The SelB C-terminal domain-containing protein from Flavonifractor poses a mixed chemical problem: its site sets alanine- and leucine-rich helix faces beside a short strand, among several arginines. A binder has to cover the nonpolar surface while accommodating the charges and backbone groups around it.

The target sequence, possibly one domain of the protein: MEPRFAGRIREARRACRRLKERGVLLELSPGHLLHAGAVRAAEARLRGRFGPAPFSLAEARDALGCSRRCALLLLEHWDASGVTRRQGEGRIFSTSA

The starting minibinder, 83 residues long: MTLEEKVQEAYEYVENEGLAGMLKASQILYEIRMEPPKYFKSEEDLEKFLSVLEKYIGGKEDDVESFKKALKEFKKDIEKILS

Predicted structure:
């Protein structure tokens, strides 16, 4: 993303590391940072729309009103963090009983 | 595009596009850090910007309206800091 100012990129990463440690930011992929509250709002929207039912990437994208890439990054984040899991050809929210 | 214009752009996304706008605004606000010389004269100014952003948008804003309100307050203060 930032091919110049190598020292400046390193400095910016330090500031963002502190914000990630404080729970303000989530980095979904290199250089793709979202406010933690936005990610929670997206999760709440999908939980409200689909509940315990499986949903597809396309359905998540449409429910969130975002790009396919943004939806994919969010779902991959939630898969990795245990919020969602694959089920069949779709995903569901993981339930702790 | 100036820092103030980028922040205004972020606010307008939230105002006009709801949750989708909130996701876009979040990306806009934090991607500024990838071009520090364009927006800030020093690392300290970048860190100040992120600190002030955290102060107003501190991770508790998890719906469109709370995020929009927080961003509006942040926008007012960052304009004063830049003036």
């Amino acid at each position: 993303m930032e091919p110049r100012f190598a020292g400046r990129i390193r400095e910016a990463r330090r500031a963002c590391r502190r914000l990630k440690e404080r729970g303000v930011l989530l980095e979904l992929s290199p250089g793709h940072l979202l406010h933690a509250g936005a990610v929670r709002a997206a999760e709440a929207r999908l939980r409200g729309r689909f509940g315990p039912a499986p949903f597809s990437l396309a359905e998540a994208r449409d429910a969130l009103g975002c790009s396919r890439r943004c939806a994919l990054l969010l779902l991959e984040h939630w898969d990795a963090s245990g919020v969602t899991r694959r089920q069949g050809e779709g995903r569901i929210f993981s339930t702790s009983a | 595009m100036t820092l103030e214009e980028k922040v205004q752009e972020a606010y307008e996304y939230v105002e006009n596009e709801g949750l989708a706008g909130m996701l876009k605004a979040s990306q806009i606000l934090y991607e500024i850090r990838m071009e520090p010389p364009k927006y800030f004269k020093s690392e300290e100014d970048l860190e100040k910007f992120l600190s002030v952003l955290e102060k107003y948008i501190g991770g508790k804003e998890d719906d469109v309206e709370s995020f929009k309100k927080a961003l509006k307050e942040f926008k007012k203060d960052i304009e004063k800091i830049l003036s």

Every structure and binding outcome here comes from computation, not measurement. Each mutant is made from the current lead, initially the starting design, and compared with it. Mutations are always in the binder.

For Glu43→Arg with Glu61→Gln, the predicted effect on binding is unfavorable. Arg43 adds a salt bridge to its packing against target Glu11, and Gln61 keeps the hydrogen bond to target His35. These contacts do not explain the loss, and the pair is dropped.

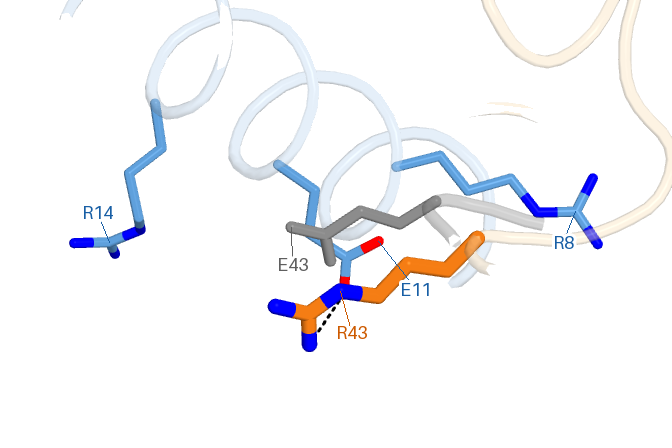
Glu43→Arg beside target Arg8, Glu11 and Arg14, with the old side chain gray, the new one orange and target residues blue. Dashes in these pictures mark polar contacts in a single prediction; the text goes by what most predictions agree on, which may be fewer bonds.

The predicted consequence of Tyr30→Trp with Glu61→Gln is stronger binding. On binder helix 2, Trp30 keeps target Leu25 and Leu33 and trades His35 for Cys16 and Leu19, so the larger ring plausibly covers more nonpolar surface. Gln61 still bonds to target His35, and binder Glu54 gains a salt bridge to target Arg18. Both mutations carry forward.

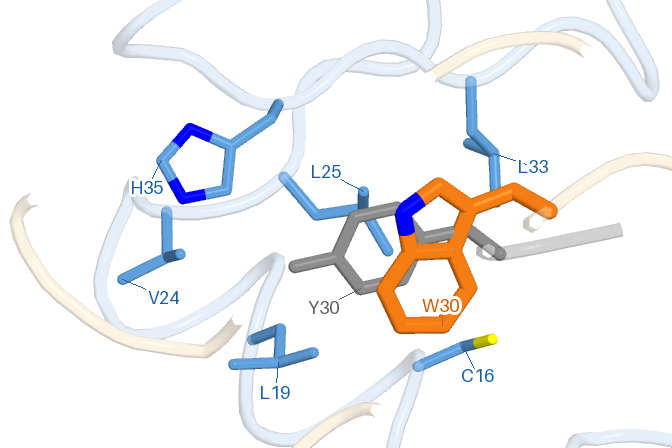
Tyr30→Trp among target Cys16, Leu19, Leu25 and Leu33.

With Leu19→Gln and Arg33→Ile, the binder is expected to bind more tightly. Gln19, on helix 2, keeps target Ala41, Ala42 and Arg45 and adds Leu64. Ile33 gives up the arginine's packing on target Leu33 and only grazes the surface. The binder also shifts, bringing its Leu23 onto target Cys66, so the credit cannot be assigned. This becomes the current lead.

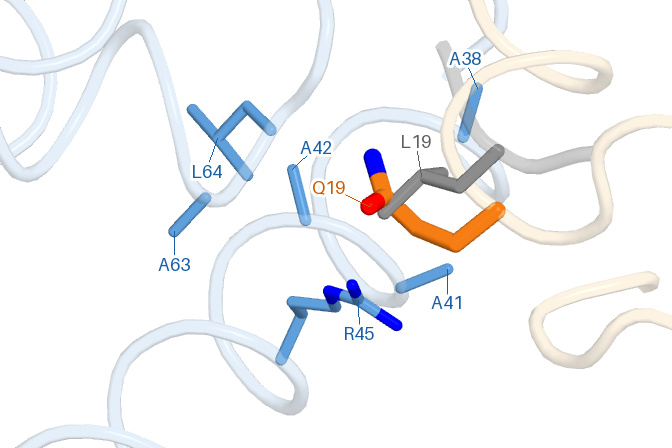
Leu19→Gln against target Ala41, Ala42, Arg45 and Leu64.

Combining Gln19→Tyr, Met22→Val, Trp30→Arg and Leu46→Tyr hurts predicted binding badly. Tyr46 reaches target Ala15, but helix 2 sheds packing: position 19 loses target Ala42 and Leu64, position 22 loses target Ala41, and Arg30 holds only target Leu33. Thinner nonpolar coverage is the likely cost, and the set is discarded.

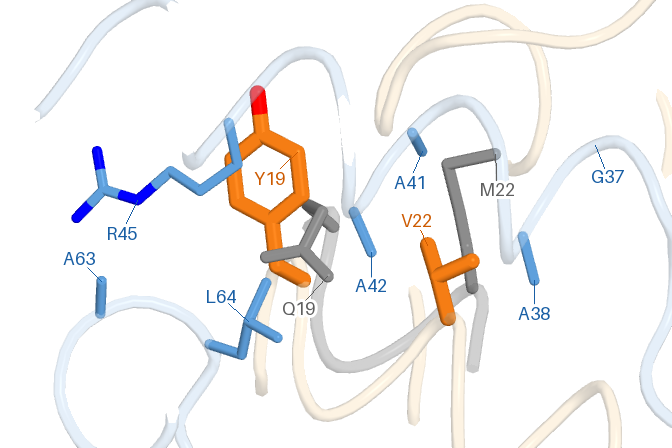
Gln19→Tyr and Met22→Val near target Ala38, Ala41, Ala42 and Arg45.

Gly58→Ala with Phe67→Ile greatly weakens modelled affinity for the target. Loop position 58 makes little contact either way, while Ile67 on helix 4 loses the ring's packing on target His35. The backbone hydrogen bond from binder Gly59 to target Gly37 also goes, suggesting a disturbed loop. Neither mutation is kept.

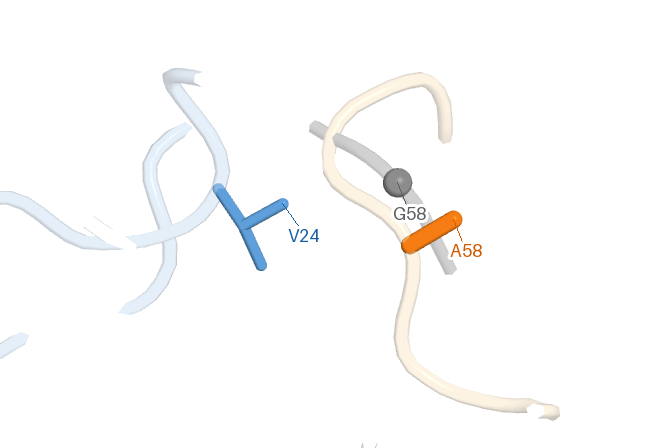
Gly58→Ala beside target Val24.

The binder bearing Leu23→Val and Trp30→Met is predicted to stick far worse than the current lead. Valine seems too short to pack on target Ala38 and Cys66 as leucine does. Met30 retains target Leu25 and Leu33 but loses Cys16 and Gly31. Leucine and tryptophan stay.

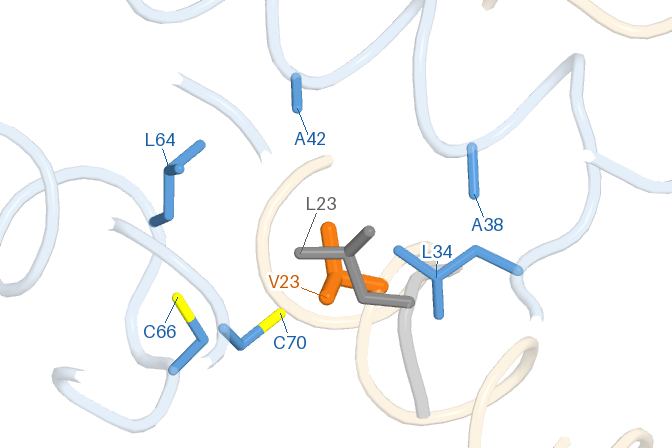
Leu23→Val facing target Leu34, Ala38 and Cys66.

For Glu54→Ile with Gln61→Phe, the computed effect on binding is strongly unfavorable. Glu54, on helix 3, pairs with target Arg18 and Arg22, which isoleucine cannot do. Phe61 gains packing on target His35 and the binder shifts, but the missing salt bridges probably matter more. The current lead stands.

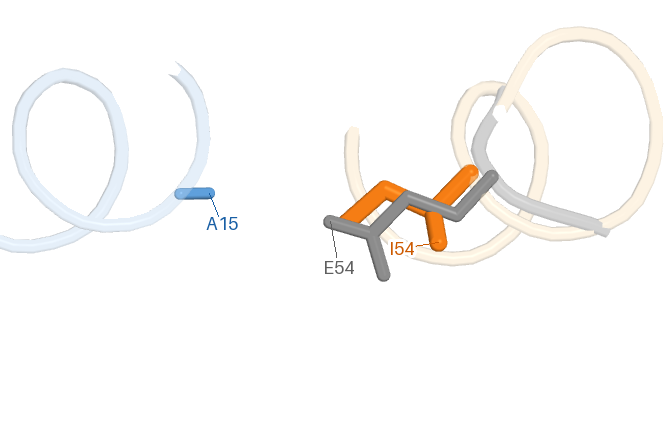
Glu54→Ile near target Ala15, with the old binder laid onto the new pose.

The expected consequence of Gln19→His with Phe67→Tyr is much weaker binding. His19 keeps target Ala41 and Arg45 but loses Ala42 and Leu64, as tyrosine does there, hinting that rings fit poorly. Tyr67 still rests on target His35, although binder Gly59 and Asp62 both lose their hold on target Gly37. The pair is dropped.

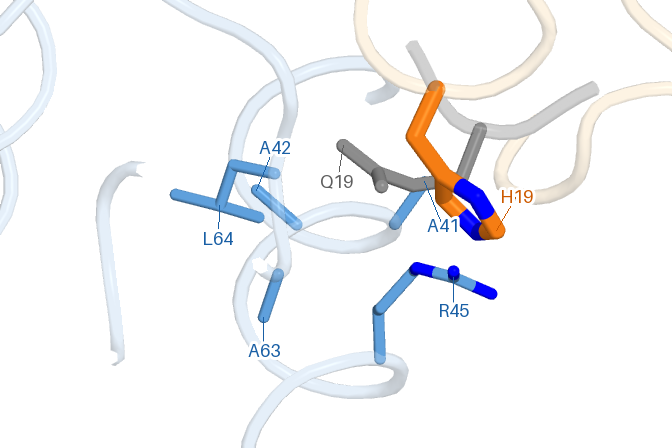
Gln19→His against target Ala41, Ala42, Arg45 and Leu64.

With Glu47→Asp and Phe67→Leu, the binder is expected to bind about as tightly. Position 47, previously without a steady partner, forms a salt bridge to target Arg14, while Leu67 only brushes target His35. Gain and loss may cancel, or both may be small. The current lead is unchanged.

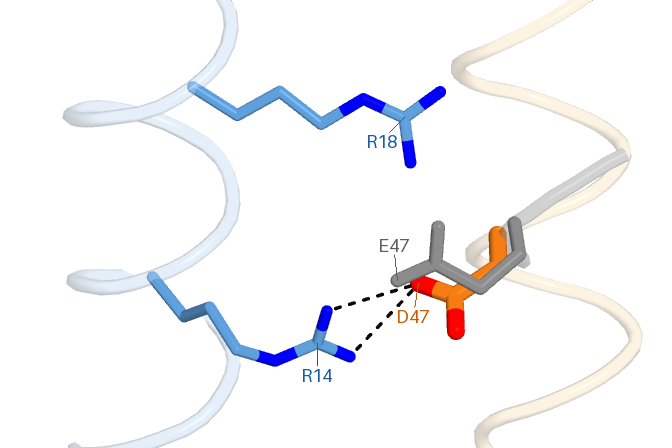
Glu47→Asp beside target Arg14 and Arg18.

Pairing Lys24→Leu with Glu54→Met severely hurts predicted binding. The mutant cannot be placed reliably on the target, so its contacts are unknown. Lys24 hardly meets the target in the current lead, which makes removal of the Glu54 charge the likelier cause. Neither mutation carries forward.

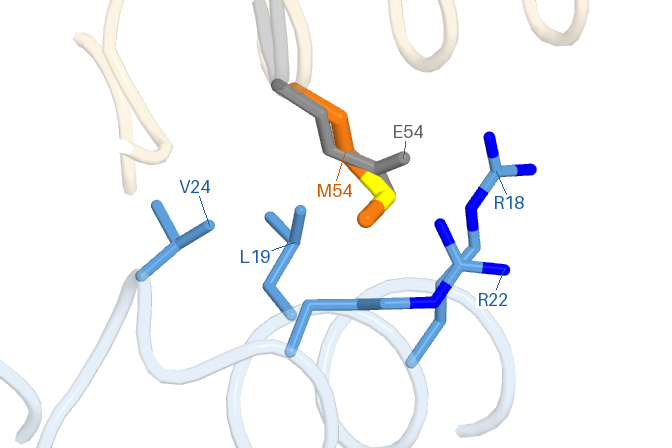
Glu54→Met near target Arg18, Leu19 and Arg22, with the mutant laid onto the earlier design's pose.

Ala20→Leu with Asp62→Ile sharply weakens computed affinity, again leaving no trustworthy bound arrangement. Ala20 sits against target Gly65, where leucine may be crowded, and loop residue Asp62 makes a salt bridge to target Arg40 that isoleucine cannot replace. Either could be responsible, and both are discarded.

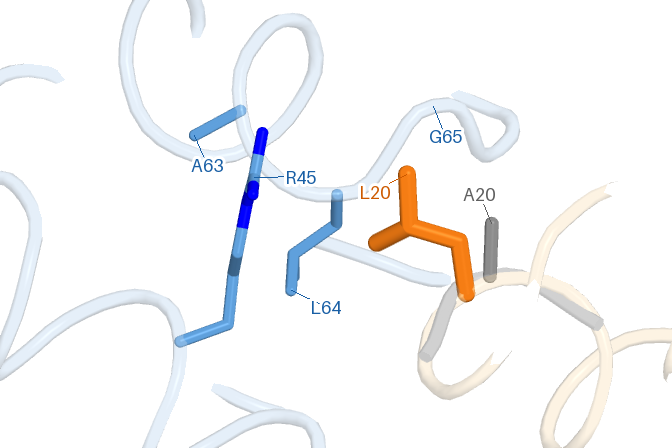
Ala20→Leu beside target Arg45, Leu64 and Gly65.

The binder bearing Leu50→Ile and Lys60→Leu is modelled to stick worse than the current lead. On helix 3, Leu50 spans target Ala15 and Leu19, whereas Ile50 reaches only Ala15. Position 60 stays peripheral, but its neighbor Gly59 loses the bond to target Gly37. Both losses may contribute, and the mutant is set aside.

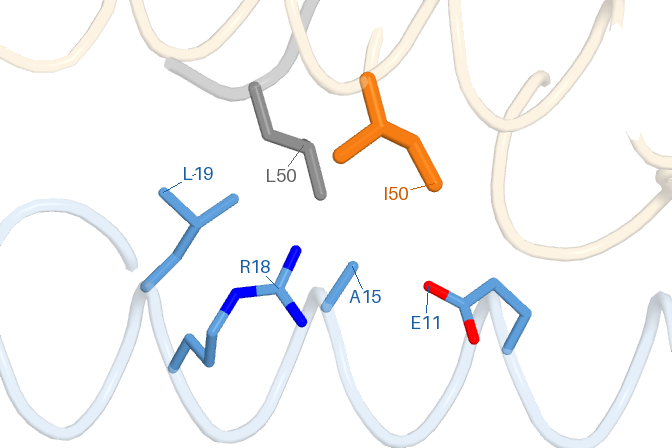
Leu50→Ile facing target Ala15, Arg18 and Leu19.

For Pro36→Val with Gly59→Phe, the predicted effect on binding is unfavorable. Val36 loosens the proline's packing on target Ala12. Phe59 loses the glycine's backbone hydrogen bonds to target His35, Gly37 and Arg40, perhaps because a bulky side chain prevents so close an approach. Neither is kept.

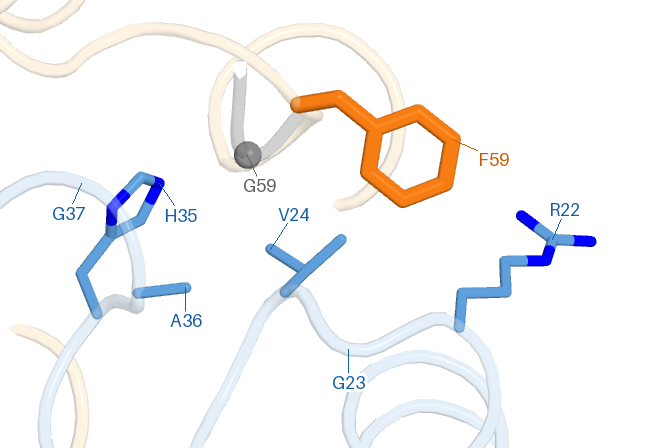
Gly59→Phe near target Arg22, Val24, His35 and Gly37.

The computed consequence of Leu23→Phe with Leu50→Tyr is greatly weakened binding. Phe23 leaves target Ala38 but adds Leu34, Ala42, Cys70 and Leu74, while Tyr50 trades target Leu19 for Ala12. Elsewhere, binder Glu54 loses packing on target Arg22, and Gly59 its bond to target His35. The added bulk may unsettle these other contacts, and the pair is dropped.

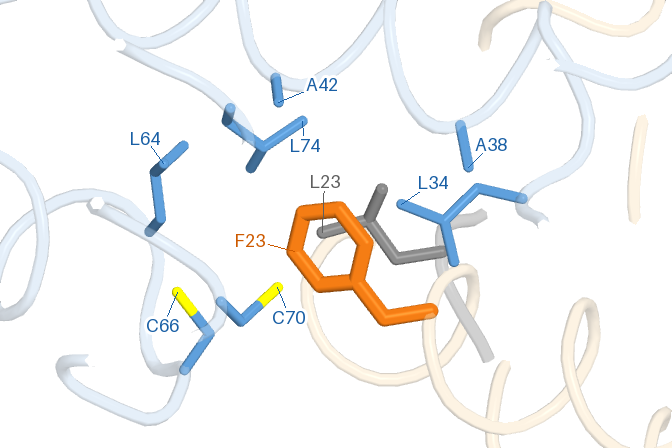
Leu23→Phe among target Leu34, Ala42, Cys66, Cys70 and Leu74.

With Gln19→Trp and Asp62→Asn, the binder is expected to bind far less tightly. No dependable complex emerges. Plausibly, a large ring suits the alanine patch under position 19 poorly, and neutral asparagine forfeits the salt bridge to target Arg40. The current lead stands.

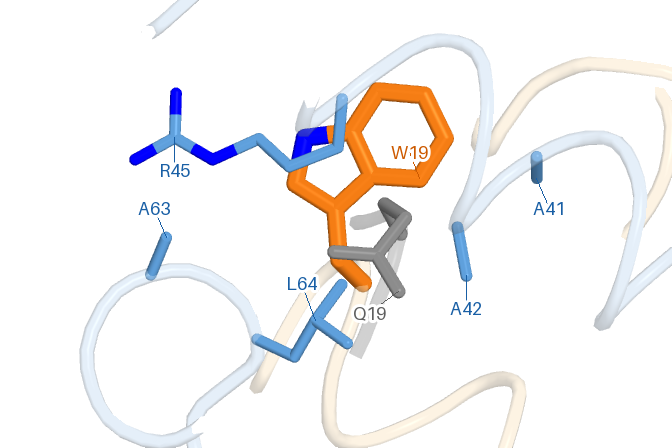
Gln19→Trp near target Ala41, Ala42 and Arg45.

Combining Ala20→Pro, Pro37→Ala, Leu50→Lys and Ile57→Ala hurts modelled binding badly. Pro20 adds target Arg45 and Leu64 but may strain helix 2, and Ala37 keeps target Arg8. Lys50 swaps nonpolar packing for a salt bridge to target Glu11, while Ala57 leaves target His35 for Val24. The causes cannot be separated, and none of these mutations is kept.

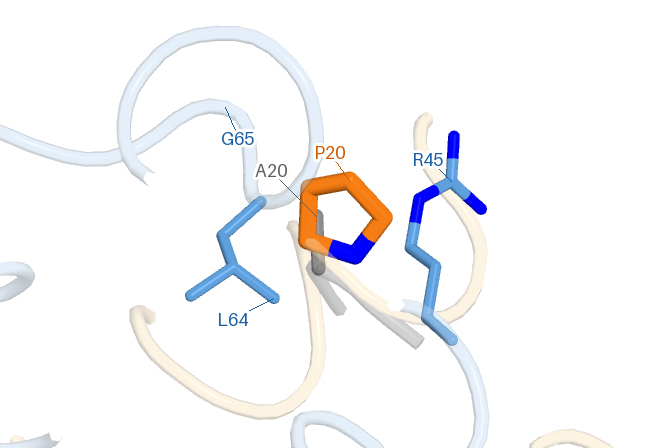
Ala20→Pro against target Arg45, Leu64 and Gly65.

Together, Lys38→Glu, Glu43→Arg, Leu50→Val and Ile57→Val improve predicted affinity for the target. Arg43 still packs on target Glu11 and removes a close pairing of negative charges, at the price of a salt bridge to target Arg14. Val50 keeps target Ala15 and Leu19 and adds Arg18. Val57 retains only the backbone bond to target His35, and position 38 has no steady contact either way. Charge relief may help, but Arg43 also appears in an earlier losing pair, so it cannot take the credit alone. All four carry forward.

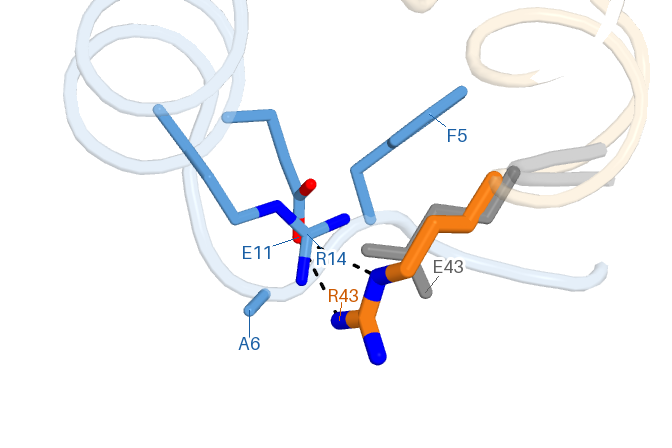
Glu43→Arg beside target Phe5, Glu11 and Arg14.

This last mutant is the best design overall, with a confidently modelled interface and far better predicted binding than the start.

Its sequence: MTLEEKVQEAYEYVENEGQAGMLKASQILWEIIMEPPEYFKSREDLEKFVSVLEKYVGGKQDDVESFKKALKEFKKDIEKILS

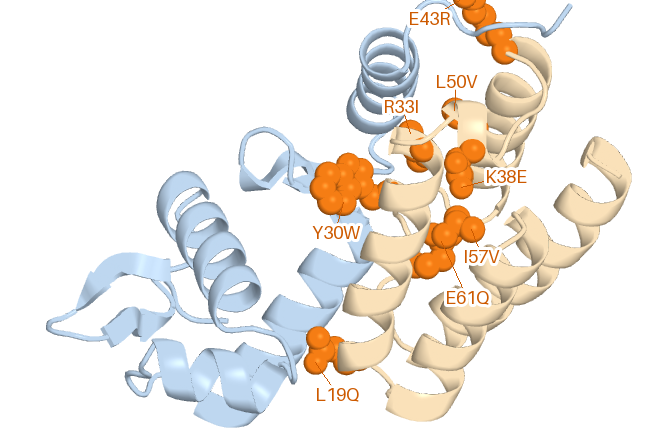
The final complex, with the target pale blue, the binder pale orange and side chains that differ from the start as orange spheres.

Along binder helix 2, the predictions favor side chains sized to the surface: a slim, flexible Gln19 over target Ala41 and Ala42, a small Ala20, nonpolar Met22 and Leu23 around target Ala38, Ser26 bonding to the backbone of target His35, and a broad Trp30 on target Leu33. On helix 3, they favor an aliphatic residue at 50 that reaches both target Ala15 and Leu19.

They also favor acids facing the target's arginines, with Glu54 at Arg18 and Arg22 and Asp62 at Arg40. The binder loop does best with Gly59 bonded to target His35, Gly37 and Arg40, while Phe67 packs on that histidine. Because the mutations come in groups, the cautions are inferences: avoid rings at 19, bulk at 20 or 59, resizing Leu23, replacing the ring at 30 with a flexible chain, and neutralizing 54 or 62.